The target is a bacterial GIY-YIG nuclease family protein.

Target sequence: MSAYIYCLYSTGNGVPRYVGLTDEKVSYRFKQHITAALEKEPGAVYDWIRDAWRQGCDVAVFILQEGIMPNDYAMFEQYWIDQFADLLNVLDNRDGKSNSTIAKQVINAIQAQLKLGRRAVPRDTT

Starting minibinder sequence: SLRERFRRAAREVVRIFEEEIDFEKGNFLEASVSRRRFERVKAKVKRRLVREGLITAEEFEELLKFMKRELQGIFPVFAYEEDIVHIFIKKQ

Backbone model:
């Protein structure tokens, strides 16, 4: 059974705040995060989601990696957590951590998608 | 007042989404639709609200922000996944 690694971000800035791994559909796991926040469950990720809404923003998901085999779950999850400067996954936010090159590329891709989404109607086909 | 007008507009947003999209019932009304369909329904909402005098065209984005800040848990929440939008409406 293969897994996905994904990140959550606010549409207000496009900066990932949470990295998750799932061997289920990303849609299913993402919806679990949203419903938990709506049901007022305690937790840093859910608090952040509710804060995004209070700021007038939405929450979105970006798939970082697919096809991860079980023996590699922990390695790739930690790899992606290490790429981003400002994740809720990290309990100890040490000084000096910055976004890696690949994290900057992901952020740029997300921010480009946010600009396109505001200006065009996406097509359903092809 | 502007706030009262926006509250009426927000209720119309919910009504139109419920007309246009088949929601599954549970703890929340829930649907997942293509980004294209979502944008078409959203555009329809904007046109109808402007036609009904509830908002100007320029006010639509502020209405969406108002809904998130002021009316959480009653009005639609949108969660974006690439080419899919997940929509949640909390039943009153």
């Amino acid at each position: 059974m293969s897994a996905y690694i994904y990140c959550l971000y606010s549409t207000g800035n496009g900066v990932p705040r949470y990295v998750g791994l799932t061997d289920e559909k990303v849609s299913y796991r993402f919806k679990q995060h949203i419903t938990a926040a709506l049901e007022k469950e305690p937790g840093a990720v859910y608090d952040w989601i509710r804060d995004a809404w209070r700021q007038g923003c939405d929450v979105a998901v970006f798939i970082l990696q697919e096809g991860i085999m079980p023996n590699d779950y922990a390695m790739f999850e930690q790899y992606w957590i290490d790429q981003f400067a400002d994740l809720l996954n990290v309990l100890d936010n040490r000084d000096g951590k910055s976004n890696s090159t690949i994290a900057k590329q992901v952020i740029n891709a997300i921010q480009a998608q946010l600009k396109l989404g505001r200006r065009a109607v996406p097509r359903d086909t092809t | 007042s502007l706030r009262e007008r926006f509250r009426r507009a927000a209720r119309e947003v919910v009504r139109i989404f419920e007309e246009e999209i088949d929601f599954e019932k549970g703890n929340f009304l829930e649907a997942s639709v293509s980004r294209r369909r979502f944008e078409r329904v959203k555009a329809k909402v904007k046109r109808r609200l402007v036609r009904e005098g509830l908002i100007t065209a320029e006010e639509f984005e502020e209405l969406l922000k108002f809904m998130k800040r002021e009316l959480q848990g009653i009005f639609p929440v949108f969660a974006y996944e690439e080419d899919i939008v997940h929509i949640f409406i909390k039943k009153q």

All structures and binding outcomes here are computed predictions, and none has been measured.

## Candidate 1

Problem: Binder Lys68 lies against target Trp53, Gly56 and Cys57 and forms a salt bridge with Asp58, while binder Phe78 grazes target Asp58 and Val59. What does Lys68Ala+Phe78His do?

Solution: Predicted affinity falls sharply, so the starting sequence remains the working design. No reliable binding arrangement emerges. Removing the salt bridge is a plausible cause, though either substitution could contribute.

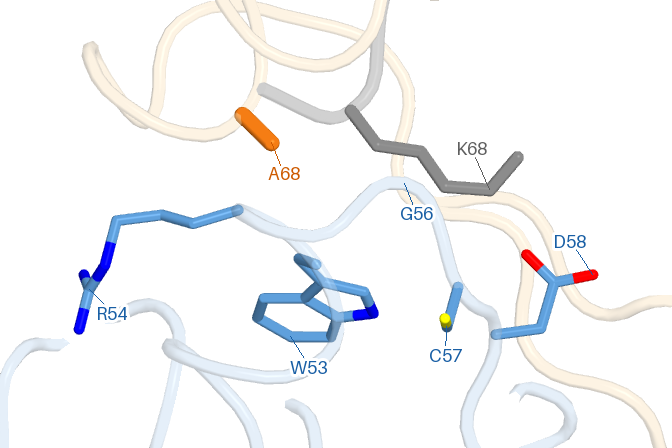
Lys68Ala beside target Trp53 and Asp58, with the old side chain gray, the new one orange and target residues blue. In every panel, a dashed line is a polar contact in that particular model; the discussion ignores those that don't recur across predictions.

## Candidate 2

Problem: Binder Tyr80 rests on target Asp58 and Ala60 and makes backbone hydrogen bonds with Val59 and Val61. How does Phe78Ile+Tyr80Phe, which also replaces the lightly engaged Phe78, fare?

Solution: It brings a large predicted loss. The binder shifts, both new residues only skim the target, and the backbone pairing disappears, probably loosening the whole strand.

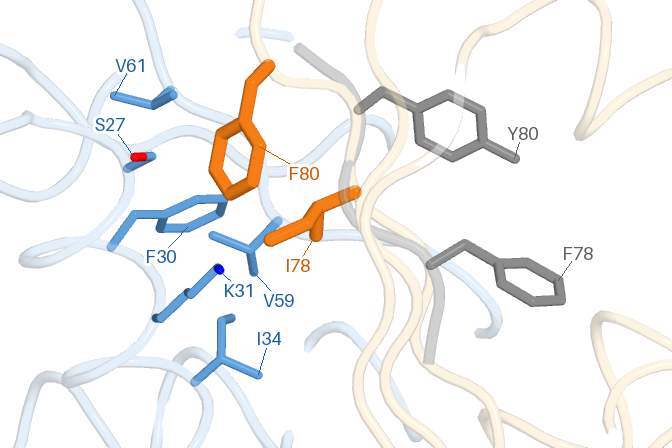
Phe78Ile+Tyr80Phe near target Phe30, Val59 and Val61, with the old binder overlaid on the new pose.

## Candidate 3

Problem: His86, on the binder's third strand, contacts target Ser27, Phe30 and Lys31. What follows from His86Tyr?

Solution: The modelled interface deteriorates. Tyrosine keeps those partners, but binder Glu81 loses its hydrogen bond to target Ser27, perhaps crowded by the larger ring.

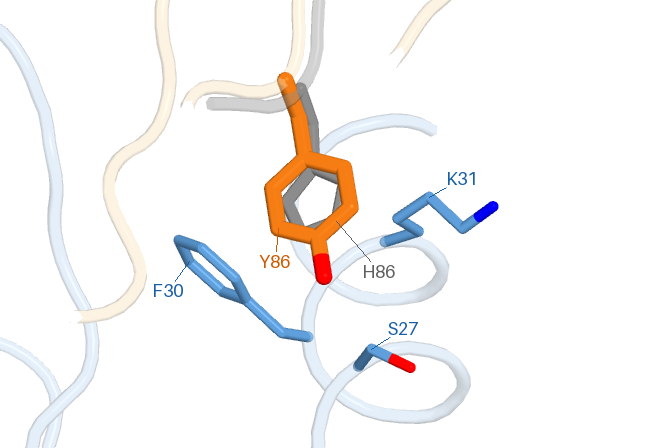
His86Tyr with target Ser27, Phe30 and Lys31.

## Candidate 4

Problem: Glu81, on the binder's second strand, hydrogen-bonds to target Ser27 and lies against Phe30 and Val61. What is the effect of Glu81Asp?

Solution: The candidate is predicted to bind much more weakly and cannot be placed with confidence. The charge is unchanged, which suggests that side-chain length matters.

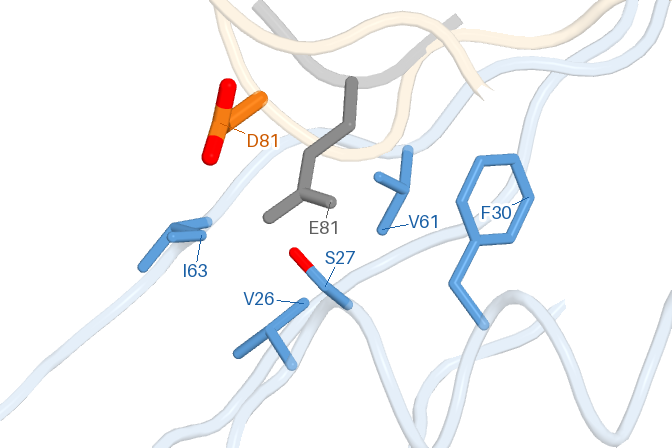
Glu81Asp overlaid on the earlier pose, near target Ser27, Phe30 and Val61.

## Candidate 5

Problem: Arg36, in the binder's second helix, has no lasting target contact, whereas Glu81 bonds to target Ser27. What happens with Arg36Asp+Glu81Asp?

Solution: Predicted affinity falls, though less than with Glu81Asp alone. Asp81 keeps the hydrogen bond here, while binder Phe88 loses target Thr35. The contacts do not explain why Arg36Asp softens the loss.

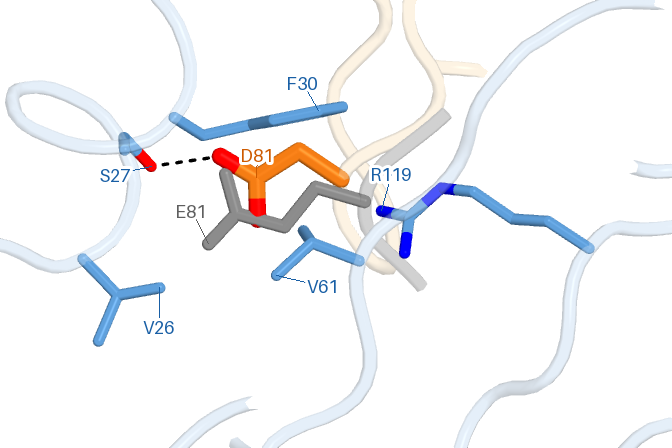
Glu81Asp with target Ser27, Phe30 and Val61.

## Candidate 6

Problem: Arg69, in the binder's third helix, leans on target Arg54 and Gln55. What does the charge reversal Arg69Glu do?

Solution: The predicted loss is large. Glu69 makes only glancing contact, and binder Lys68 packs less against target Trp53 and Asp58. The new carboxylate may distract that neighbouring lysine.

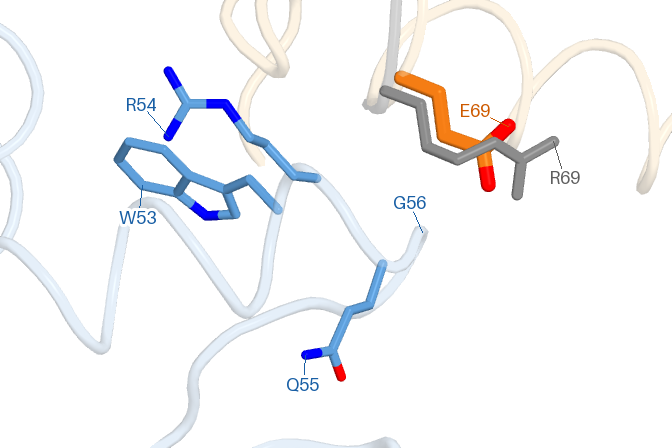
Arg69Glu beside target Trp53, Arg54 and Gln55.

## Candidate 7

Problem: Binder Phe78 only brushes target Asp58 and Val59. How does Phe78Val fare?

Solution: The modelled interface deteriorates severely. The binder shifts, bringing Val78 onto target Phe30 while binder Lys68 and Val77 lose contacts. A large aromatic ring may help hold this strand in position.

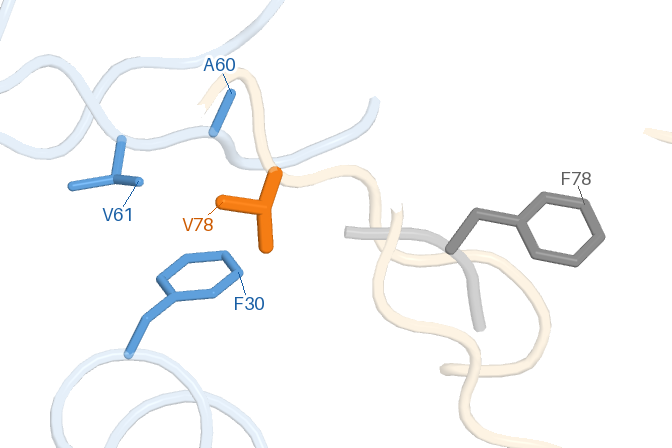
Phe78Val near target Phe30, Ala60 and Val61, with the old binder overlaid on the new pose.

## Candidate 8

Problem: In the binder's second helix, Arg36 has no regular target partner and Glu39 grazes target Val121. What comes of Arg36Asp+Glu39Leu?

Solution: Predicted affinity falls steeply. Leu39 settles against target Val121, and binder Tyr80 gains a hydrogen bond to target Asp58, so the contacts leave the loss unexplained.

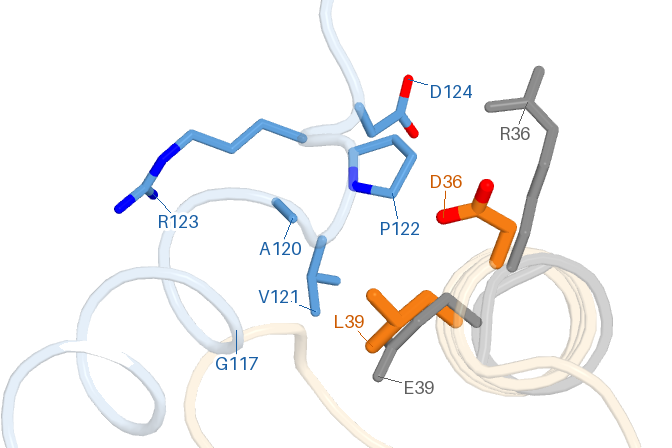
Arg36Asp+Glu39Leu with target Ala120, Val121 and Pro122.

## Candidate 9

Problem: The ring of binder Tyr80 covers target Asp58 and Ala60. What does Tyr80Asn change?

Solution: It is predicted to bind far more weakly. The binder moves, and Asn80 keeps the backbone bond to target Val61 but trades Val59 for Phe62 and Ile63. Binder Ala79 leaves target Phe30 and Ile34, suggesting that tyrosine helps align the strand.

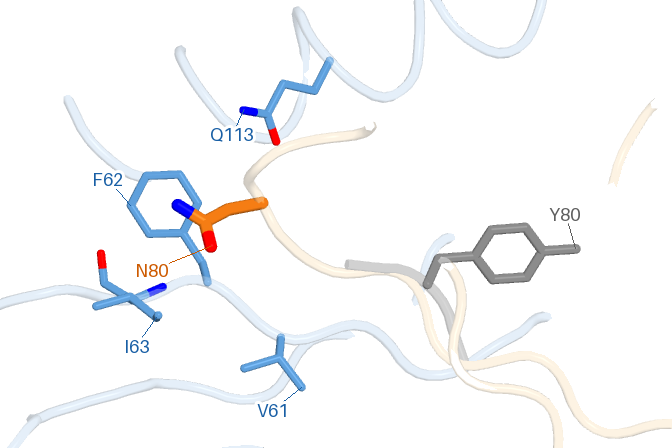
Tyr80Asn near target Val61, Phe62 and Ile63, with the old binder overlaid on the new pose.

## Candidate 10

Problem: Binder Tyr80 also pairs through its backbone with target Val59 and Val61. What about Tyr80Lys?

Solution: A large predicted loss follows, with no dependable placement on the target. Flexible, charged lysine probably cannot reproduce tyrosine's packing.

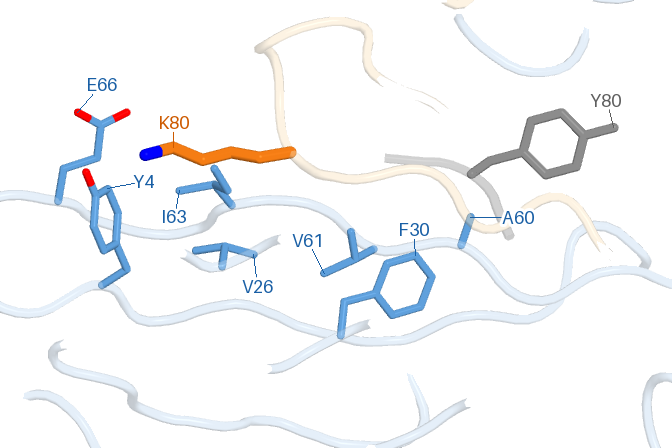
Tyr80Lys overlaid on the earlier pose, near target Ala60 and Val61.

## Candidate 11

Problem: Val77, on the binder's second strand, sits against target Trp53. How does Val77Met compare?

Solution: Predicted affinity falls. Methionine still touches Trp53, so the contacts offer no clear reason, but branched valine may suit the strand better.

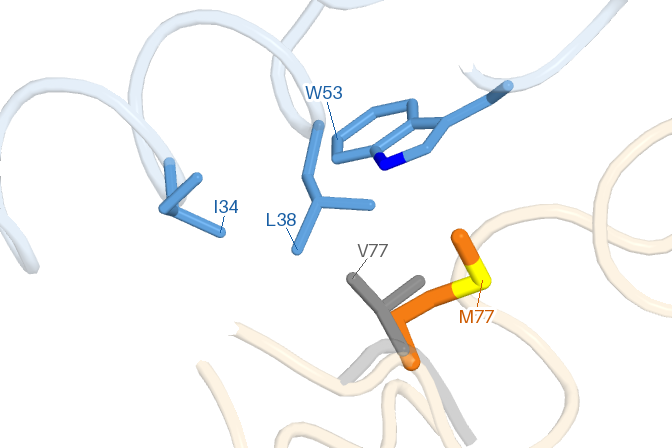
Val77Met with target Ile34, Leu38 and Trp53.

## Candidate 12

Problem: Binder Glu81 combines a hydrogen bond to target Ser27 with packing against Phe30 and Val61. What does Glu81Met do?

Solution: The modelled interface deteriorates greatly, and the binder's position becomes uncertain. Methionine offers length without a carboxylate, which suggests that the polar tip matters too.

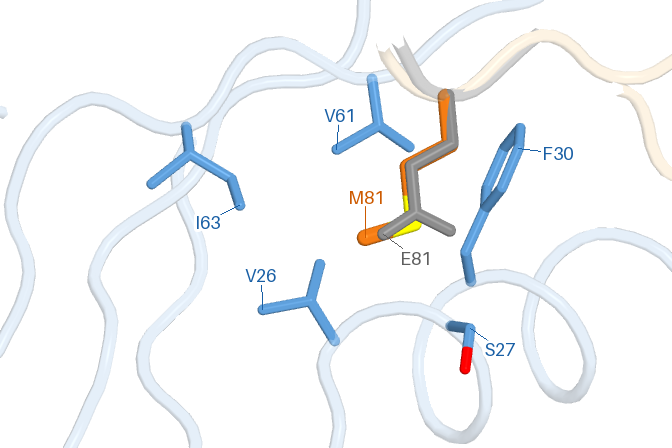
Glu81Met beside target Ser27, Phe30 and Val61.

## Candidate 13

Problem: Arg7, in the binder's first helix, has no persistent target contact, and its loop residue Gln72 skims target Trp53. What results from Arg7Lys+Gln72Glu?

Solution: Predicted affinity rises, and this becomes the working design. Glu72 lightly contacts target Lys40, and binder Phe75 meets target Leu38. Attraction between opposite charges may help, although neither substitution is tested alone.

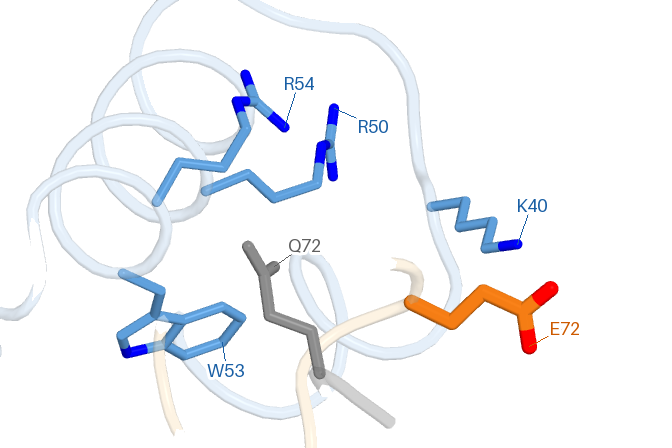
Gln72Glu with target Lys40 and Trp53.

## Candidate 14

Problem: Binder Ala79 nestles against target Phe30 and Ile34, and binder Glu81 bonds to target Ser27. How does Ala79Gly+Glu81Asp fare?

Solution: It is predicted to bind much more weakly than the working design. Gly79 scarcely reaches the target, and Asp81 loses Ser27. Both the missing methyl group and the shorter acid may contribute.

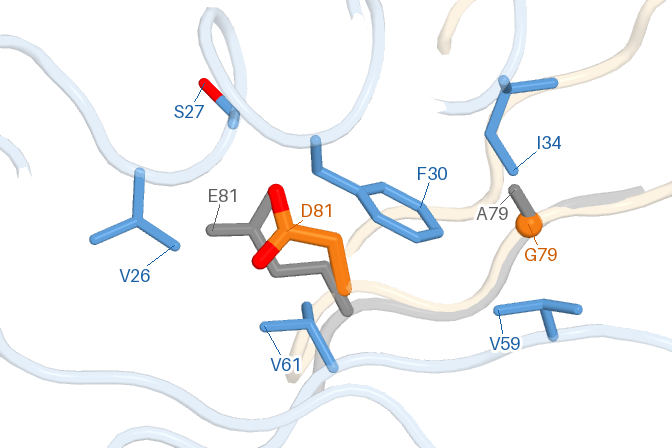
Ala79Gly+Glu81Asp near target Ser27, Phe30 and Ile34.

## Candidate 15

Problem: Binder Phe78 still makes only faint contact with target Asp58 and Val59. What is the effect of Phe78Trp?

Solution: The modelled interface improves, and the substitution joins the working design. Trp78 hydrogen-bonds to target Asp58. Keeping an aromatic ring while adding a donor apparently outweighs two lost contacts, binder Asn27 with target Glu39 and binder Phe75 with target Leu38.

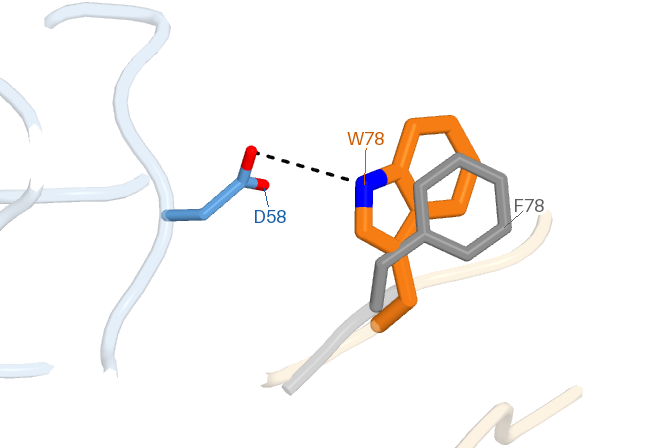
Phe78Trp beside target Asp58.

## Candidate 16

Problem: Phe88, on the binder's third strand, lies across target Lys31, Ile34, Thr35 and Leu38, while the binder's terminal Gln92 has no stable target contact. What does Phe88Tyr+Gln92Asn do?

Solution: Predicted affinity falls sharply. Tyr88 keeps the same neighbours, but binder Glu81 loses its bond to target Ser27. The hydroxyl may fit this largely nonpolar patch poorly, though the two effects cannot be separated.

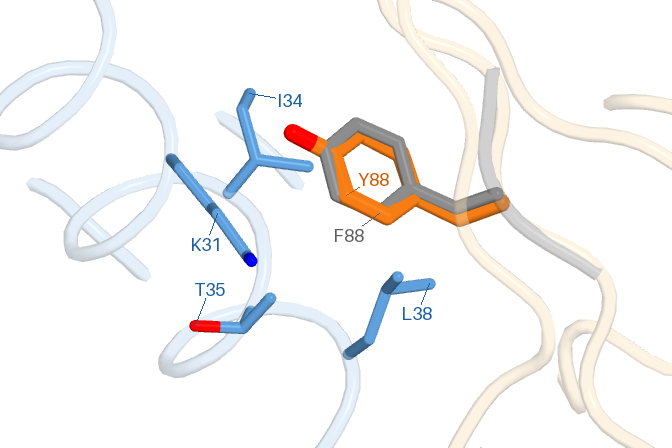
Phe88Tyr with target Lys31, Ile34, Thr35 and Leu38.

## Candidate 17

Problem: Binder Lys68 forms a salt bridge with target Asp58, and binder Tyr80 now rests on target Thr11 as well as Asp58 and Ala60. What follows from Lys68Gln+Tyr80Ile?

Solution: The predicted loss is large, and no convincing complex forms in the model. Removing both the charge and the ring probably undermines the packing around target Asp58.

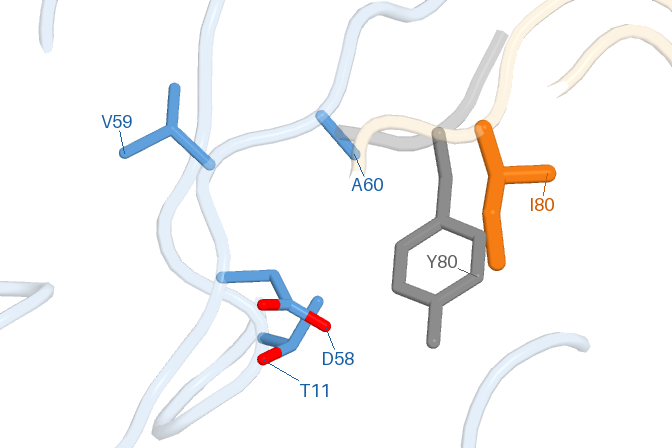
Tyr80Ile near target Thr11, Asp58 and Ala60.

## Candidate 18

Problem: Binder Glu81 still hydrogen-bonds to target Ser27. How does Glu81Asp fare in the current working design?

Solution: The modelled interface deteriorates markedly, and the substitution is dropped. Asp81 touches target Ser27, Phe30 and Val61 but lacks the hydrogen bond. The shorter side chain seems to make that bond less reliably.

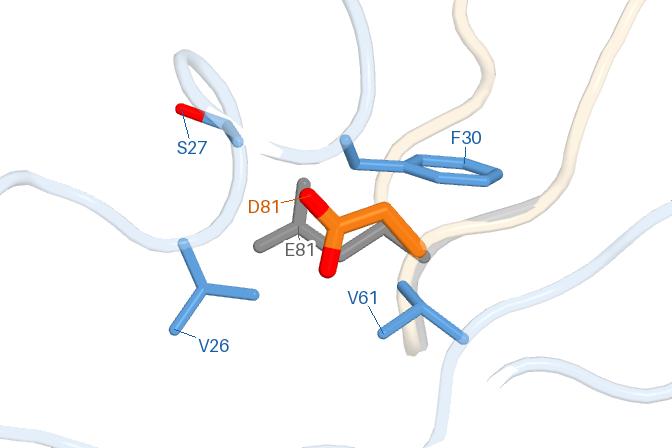
Glu81Asp with target Val26, Ser27, Phe30 and Val61.

## What the predictions favor

The best design carries Arg7Lys+Gln72Glu+Phe78Trp and is predicted to bind more tightly than the start, with a confidently modelled interface.

Final sequence: SLRERFKRAAREVVRIFEEEIDFEKGNFLEASVSRRRFERVKAKVKRRLVREGLITAEEFEELLKFMKRELEGIFPVWAYEEDIVHIFIKKQ

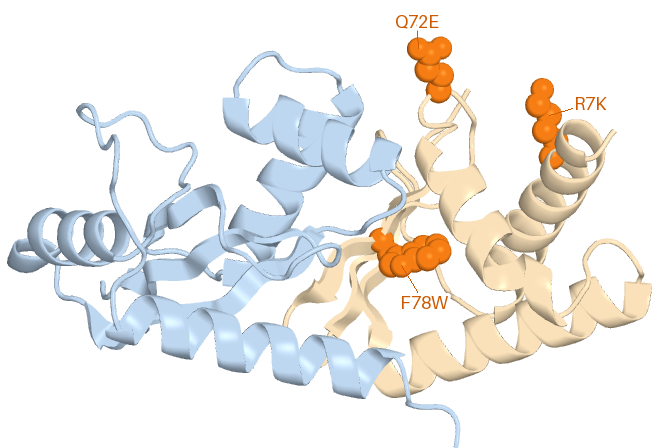
The final complex, with the target pale blue, the binder pale orange and side chains that differ from the start as orange spheres.

The predictions favor a binder strand paired with the backbone of target Val59 and Val61. Along that binder strand, they prefer compact, nonpolar Val77 and Ala79, an aromatic hydrogen-bond donor at 78, tyrosine at 80, and a glutamate at 81 long enough to reach target Ser27. Binder His86 and Phe88 cover the target helix from Phe30 to Leu38, with binder Phe28 alongside. Complementary charges complete the final model, where binder Lys68 and Glu72 form salt bridges with target Asp58 and Lys40, respectively.

The predictions argue against smaller side chains at binder position 78, replacing Tyr80, shortening or neutralizing Glu81, and reversing the charge of Arg69. Bulkier residues at 77, 86 and possibly 88 are also disfavored, even when they keep the same target neighbours.